# Fitting a minibinder to a CheW-like domain

This site poses a problem of mixed chemistry: leucine, methionine and aromatic side chains lie among charged ones, spread over helices, strands and loops. A binder has to cover the greasy parts without stranding polar groups away from water. The target is a CheW-like domain-containing protein from Sandaracinus amylolyticus, possibly just one domain of it, and the binder has 68 residues.

Target sequence: MSRVVLLSHDGVRCALPASQVVRASGSGSDDERPVALFRREPDASVRDVRSLWVRTGAGERRVDCAEARFDWLSEERLFALPDLLRDAMALPHVVGVAEMDDVGLVWLVDLDLFSGSSAR

Starting binder: MKIKIFLEIEYEKESPKSLKIILEAKNENGEIIKLELEENDLSKEERKKKIKEFLEKAEKEVEKLEKQ

Modelled complex:
Amino acid sequence: MSRVVLLSHDGVRCALPASQVVRASGSGSDDERPVALFRREPDASVRDVRSLWVRTGAGERRVDCAEARFDWLSEERLFALPDLLRDAMALPHVVGVAEMDDVGLVWLVDLDLFSGSSAR
Amino acid sequence: MKIKIFLEIEYEKESPKSLKIILEAKNENGEIIKLELEENDLSKEERKKKIKEFLEKAEKEVEKLEKQ
Repeated sequence: MSRVVLLSHDGVRCALPASQVVRASGSGSDDERPVALFRREPDASVRDVRSLWVRTGAGERRVDCAEARFDWLSEERLFALPDLLRDAMALPHVVGVAEMDDVGLVWLVDLDLFSGSSAR
Repeated sequence: MKIKIFLEIEYEKESPKSLKIILEAKNENGEIIKLELEENDLSKEERKKKIKEFLEKAEKEVEKLEKQ
């Protein structure tokens, strides 16, 4: 069982290790561009009004999200992505999926594997 | 190859039975596969099994798409 932060980013629910979150802030600042964790077109109806500062393999980055909360993730609820799917997605930081009781299926993200350029 | 994956599951508090997973993949030639799993009235163990089976099927289908 590990502690995670459960969040919605670009309308996509995901969980990342709590140890990778440095700090949180209210609304995002315009002084640095936030990163995109997934390859999604921006959706004006998505309101990512909170910011998390996270430690990644490419340094400290800002992730904008709609909601963020701590939760616990047991290993029995993890489903690793098969290697071929991971390779084909070309999103190395997306390592699996997890089933969270009150939310459903979410992406499992490991930001130590974030390269910084894969979002574009 | 570039792949776009959209993954969604619906989970109702009164009835955690629904499962909907969609995977859409597109290669650089514009060929598209779309895999969809939608089930209702699944037990917790049945949902685990269906999720695993879906991911395995998705891997096989993506493999075919990459070998073109």

Nothing here is measured: the complexes are predicted structures, and every effect on binding is judged from them by computation. Each variant is built on and compared with the current lead, the best design up to that point.

## Phe6→Tyr

Phe6→Tyr leaves predicted binding about the same. Neither ring keeps a steady target contact from this spot on the binder's first strand, so the added hydroxyl has no evident partner. The starting design remains the lead.

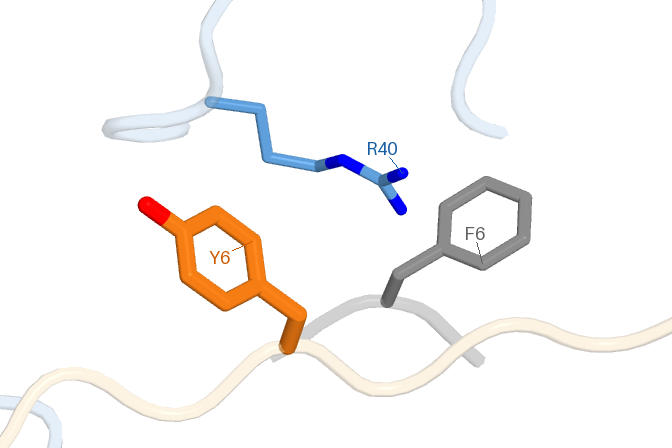
Phe6→Tyr near target Arg40, with the old side chain gray, the new one orange and target residues blue. Only one of the repeated predictions is pictured each time, with dashes for its possible hydrogen bonds; only those that persist from model to model count as bonds in the text.

## Met1→Phe

With Met1→Phe, the design ranks about level and the change is dropped. The binder's N-terminal residue makes no consistent contact in either form, which probably leaves the ring nothing to cover.

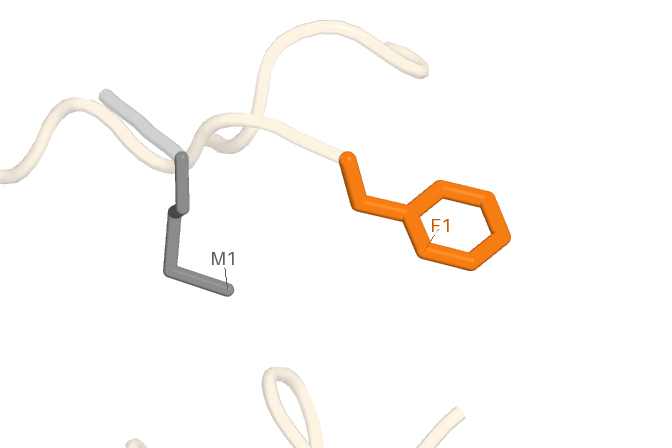
Met1→Phe, with the old binder laid onto the new pose and no target residue close enough to draw.

## Arg47→Asp

Arg47→Asp is predicted to bind worse. The arginine, on the binder's helix, forms a salt bridge with target Glu99, whereas the variant cannot be placed on the target reliably. Swapping a positive partner for a short, negative one plausibly turns attraction into repulsion. Arg47 stays.

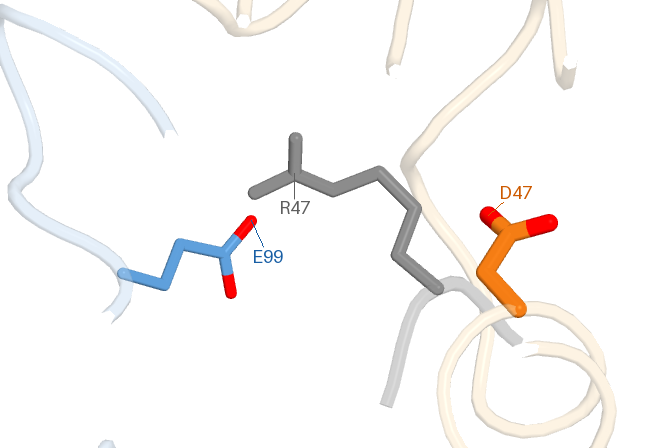
Arg47→Asp and target Glu99, with the variant laid onto the earlier design's pose.

## Ile5→Ala

Ile5→Ala ranks higher and becomes the current lead. The isoleucine, in the first strand, rests against target Met89. Alanine keeps that contact, adds target Ala88, and forms backbone-to-backbone hydrogen bonds with target Ala88 and Ala90. The likely explanation is that a methyl group lets the two main chains come close enough to pair, repaying the loss of hydrophobic bulk.

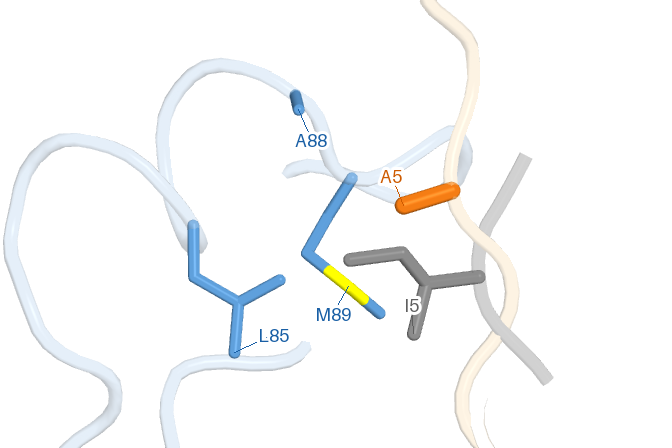
Ile5→Ala beside target Leu85, Ala88 and Met89, with the old binder laid onto the new pose.

## Leu7→Val

Leu7→Val is less likely to bind, by the model, and is discarded. The leucine extends from the first strand to target Met89 and Trp107. With valine, the predicted pose is uncertain, so we can only infer that the shorter branch underfills this hydrophobic patch.

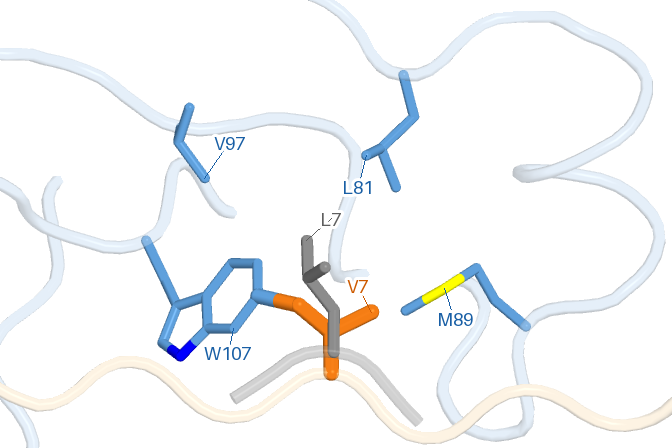
Leu7→Val among target Leu81, Met89, Val97 and Trp107.

## Phe6→Tyr on the Ala5 design

Here Phe6→Tyr is predicted to bind better, and it is carried forward. Position 6 now lies against target Ala90 with either ring, so the contacts do not explain the gain. Still, a change that is neutral in one background can count in another.

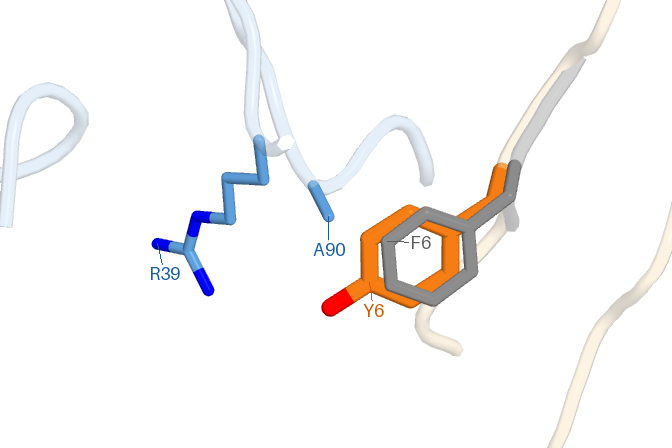
Phe6→Tyr beside target Arg39 and Ala90.

## Ala5→Phe

The Ala5→Phe variant ranks lower. The ring touches target Leu85 as well as Ala88 and Met89, but the backbone hydrogen bonds disappear. Binder Tyr6 also leaves target Ala90, and binder Leu55 leaves target Phe79, although binder Ile51 picks up target Leu105. The ring seems to prop the main chains apart, and the lead keeps alanine.

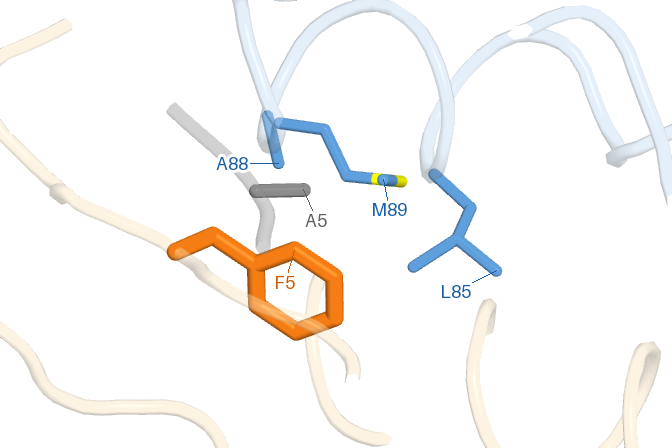
Ala5→Phe against target Leu85, Ala88 and Met89.

## Ile21→Leu

Ile21→Leu makes no real difference to the ranking and is not adopted. Both isomers reach target Leu105 from the binder's second strand, suggesting that either shape will do. Binder Leu7 loses its contact with target Met89 at no evident cost.

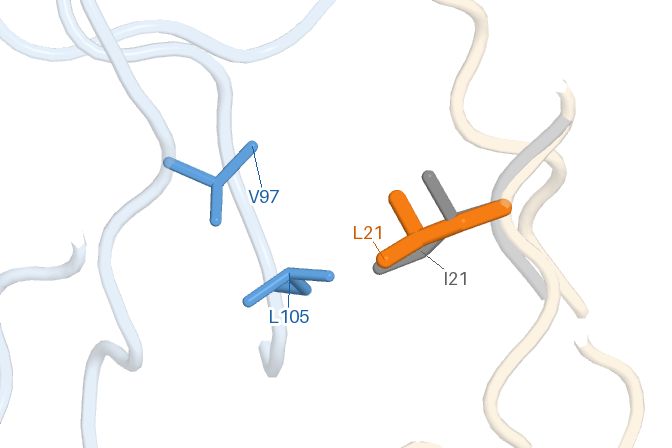
Ile21→Leu near target Val97 and Leu105.

## Leu7→Phe

Leu7→Phe is predicted to bind far worse, so leucine stays. Phenylalanine retains target Met89 and Trp107 and adds Leu81 and Leu85, while binder Ile51 gains target Leu105. The contacts alone do not account for the drop. Taken with the valine variant, it suggests a space that suits leucine's shape and is crowded by a rigid ring.

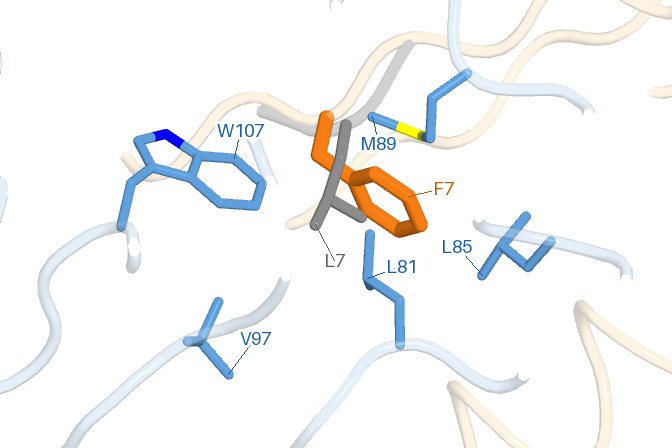
Leu7→Phe among target Leu81, Leu85, Met89, Val97 and Trp107.

## Ala5→Phe/Glu8→Tyr/Ile9→Met/Lys48→Ile

Together, Ala5→Phe/Glu8→Tyr/Ile9→Met/Lys48→Ile rank lower, and none is kept. In the first strand, Phe5 meets target Met89 and Trp107 but lacks the backbone bonds, and Tyr8 loses the glutamate's marginal contact with Trp107. Met9 still touches target Leu105 but trades Val97, Val106 and Trp107 for Glu99 and Gly104. On the helix, Ile48 meets target Phe79 just as lysine does.

Ala5→Phe is unfavorable alone and may explain the result, but the other changes cannot be judged separately.

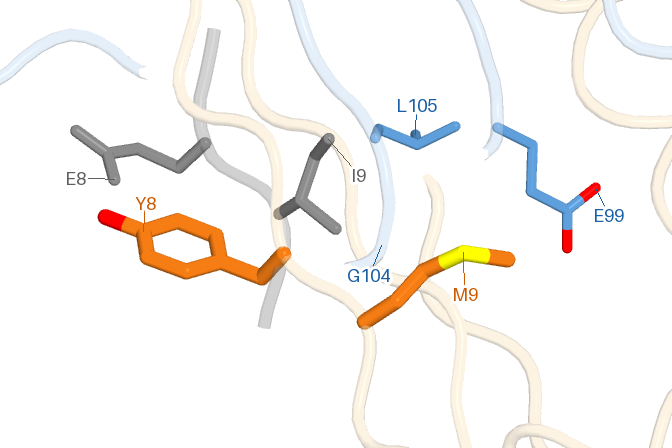
Ile9→Met/Glu8→Tyr near target Glu99, Gly104 and Leu105, with the old binder laid onto the new pose.

## Glu59→Ala

By the model, Glu59→Ala is less likely to bind. This helix glutamate lies against target Pro82 and Leu84 and hydrogen-bonds to the Leu84 backbone; alanine keeps only Pro82. Binder Ala5 also loses its backbone bonds, hinting that the glutamate helps seat the whole binder. The lead is unchanged.

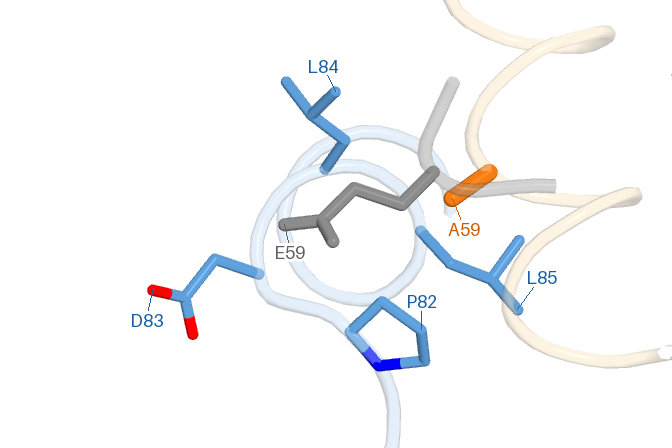
Glu59→Ala beside target Pro82, Asp83, Leu84 and Leu85.

## Ile3→Val

Ile3→Val ranks higher and takes over as the lead. Both residues touch target Ala88 from the start of the first strand, and the variant adds a contact between binder Glu66 and target Leu84. Removing a methyl group may let this end of the binder settle closer.

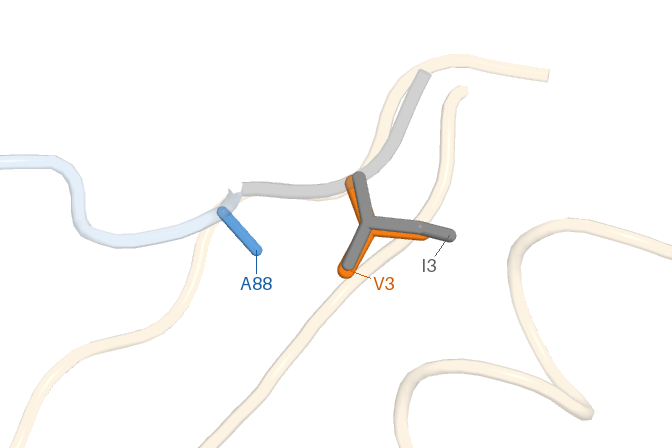
Ile3→Val next to target Ala88.

## Lys4→Glu

Predicted binding holds steady with Lys4→Glu, and the lead stays as it is. The first-strand lysine only grazes target Ala88. Glutamate forms a salt bridge with target Arg39 and touches Ala90, while binder Tyr11 gains a hydrogen bond to target Arg13. These polar contacts may only repay the cost of shedding water.

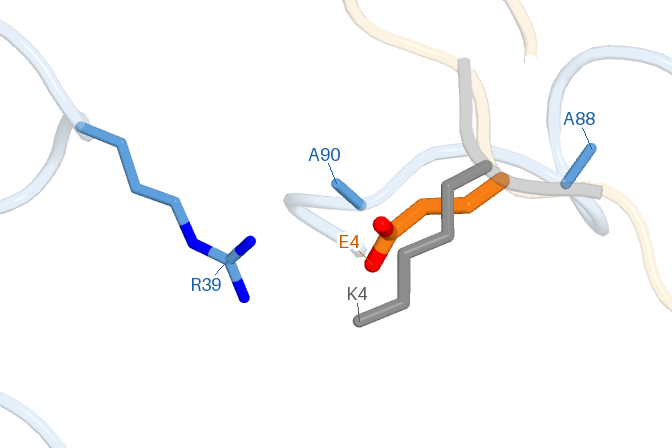
Lys4→Glu near target Arg39, Ala88 and Ala90.

## Ala5→Leu

Ala5→Leu ranks far lower and is rejected. Like the lone phenylalanine change, it adds target Leu85 and loses the backbone bonds. Binder Val3, Tyr6 and Leu55 also lose their contacts with target Ala88, Ala90 and Phe79, respectively, and new contacts elsewhere do not compensate. Isoleucine, phenylalanine and leucine all trail alanine here, which points to a need for small size.

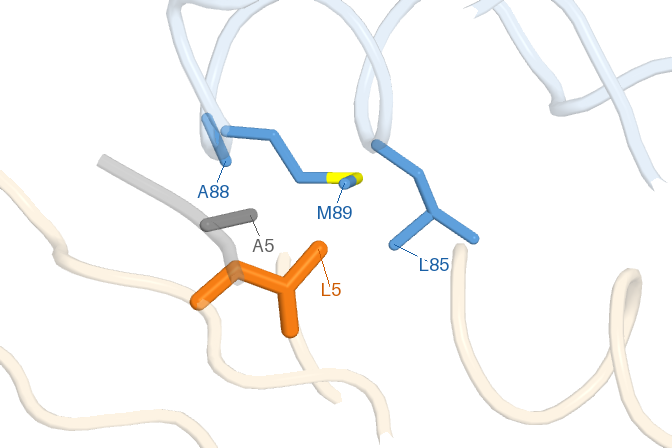
Ala5→Leu against target Leu85, Ala88 and Met89.

## Lys4→Glu/Tyr11→Leu/Glu24→Leu/Lys44→Arg

The combination Lys4→Glu/Tyr11→Leu/Glu24→Leu/Lys44→Arg is more likely to bind, by the model, and becomes the lead. Glu4 touches target Ala90, this time without the salt bridge. In the loop, Tyr11 skims target Val103, whereas Leu11 brushes target Gly11, Val12, Arg13 and Arg40. Position 24, in the second strand, has no steady contact either way. On the helix, Arg44 adds direct contact with target Arg77, though like charges remain close.

Binder Glu12 now hydrogen-bonds to target Ser8 and pairs its backbone with target Gly11, and binder Ile9 exchanges target Val97 for Val12. A repositioned loop could explain the gain, but no single change can be credited.

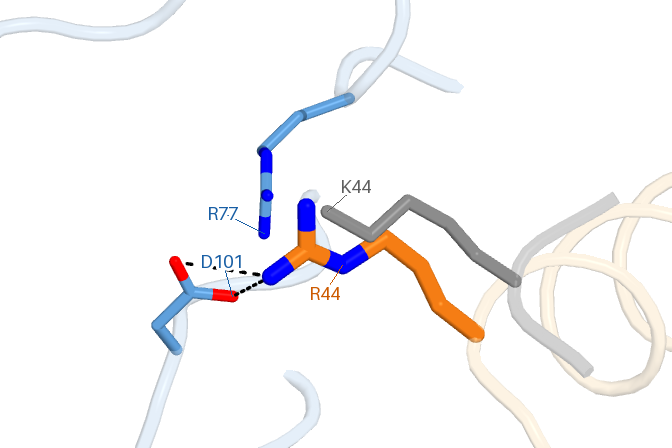
Lys44→Arg near target Arg77 and Asp101.

## Ile21→Leu on the Leu11 design

Ile21→Leu again ranks about the same, and isoleucine is retained. Either side chain touches target Leu105, so the position seems tolerant of both in this background too.

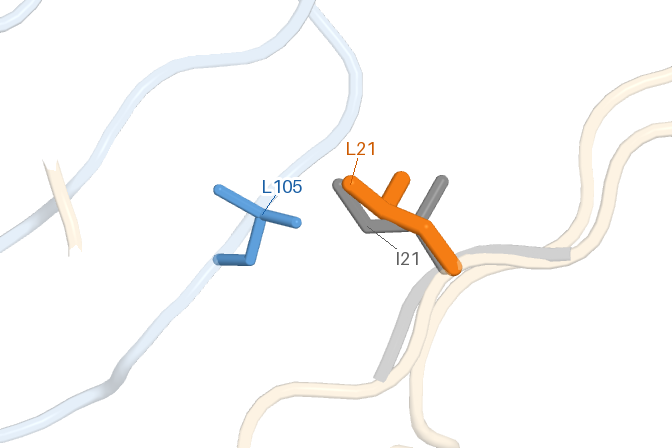
Ile21→Leu beside target Leu105.

## Leu19→Phe

Leu19→Phe is predicted to bind worse and is set aside. The ring turns a glancing second-strand contact with target Leu105 into a full one, and binder Glu8 gains a salt bridge with target Arg40. However, binder Glu12 loses its hydrogen bonds to target Ser8 and Gly11, and binder Ile9 returns from target Val12 to Val97. The extra bulk may displace the nearby loop.

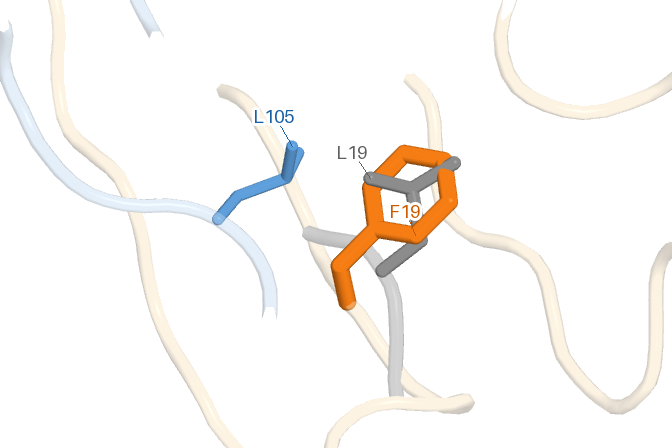
Leu19→Phe beside target Leu105.

## The final design

The best design carries Ile3→Val/Lys4→Glu/Ile5→Ala/Phe6→Tyr/Tyr11→Leu/Glu24→Leu/Lys44→Arg. It ranks far higher than the start, and its interface is predicted with confidence.

Final binder: MKVEAYLEIELEKESPKSLKIILLAKNENGEIIKLELEENDLSREERKKKIKEFLEKAEKEVEKLEKQ

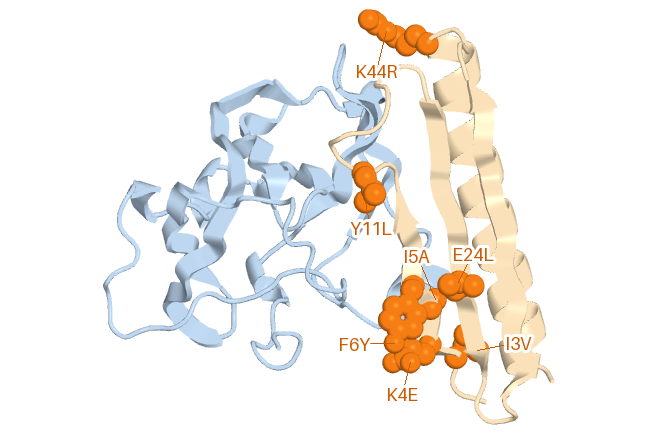
The final complex, with the target pale blue, the binder pale orange and side chains that differ from the start as orange spheres.

## What this target wants

The predictions favor a first strand that lies close to the target: alanine at binder position 5, pairing its backbone with target Ala88 and Ala90, and valine at 3. Tyrosine is preferred at 6, where the final model shows a hydrogen bond to target Arg39. Leucine at 7 fits target Leu81, Met89 and Trp107. Binder Ile9 and either isoleucine or leucine at 21 cover target Leu105, while binder Glu12 hydrogen-bonds to target Ser8 and Gly11.

On the helix, the predictions favor Arg47 opposite target Glu99 and Glu59 at the backbone of target Leu84. Binder Lys48, Ile51 and Leu55 cover target Phe79, though none is tested alone.

They disfavor bulk at binder position 5, valine or phenylalanine at 7, phenylalanine at 19, aspartate at 47 and alanine at 59. In these models, extra hydrophobic contact is a poor trade when it costs backbone hydrogen bonds.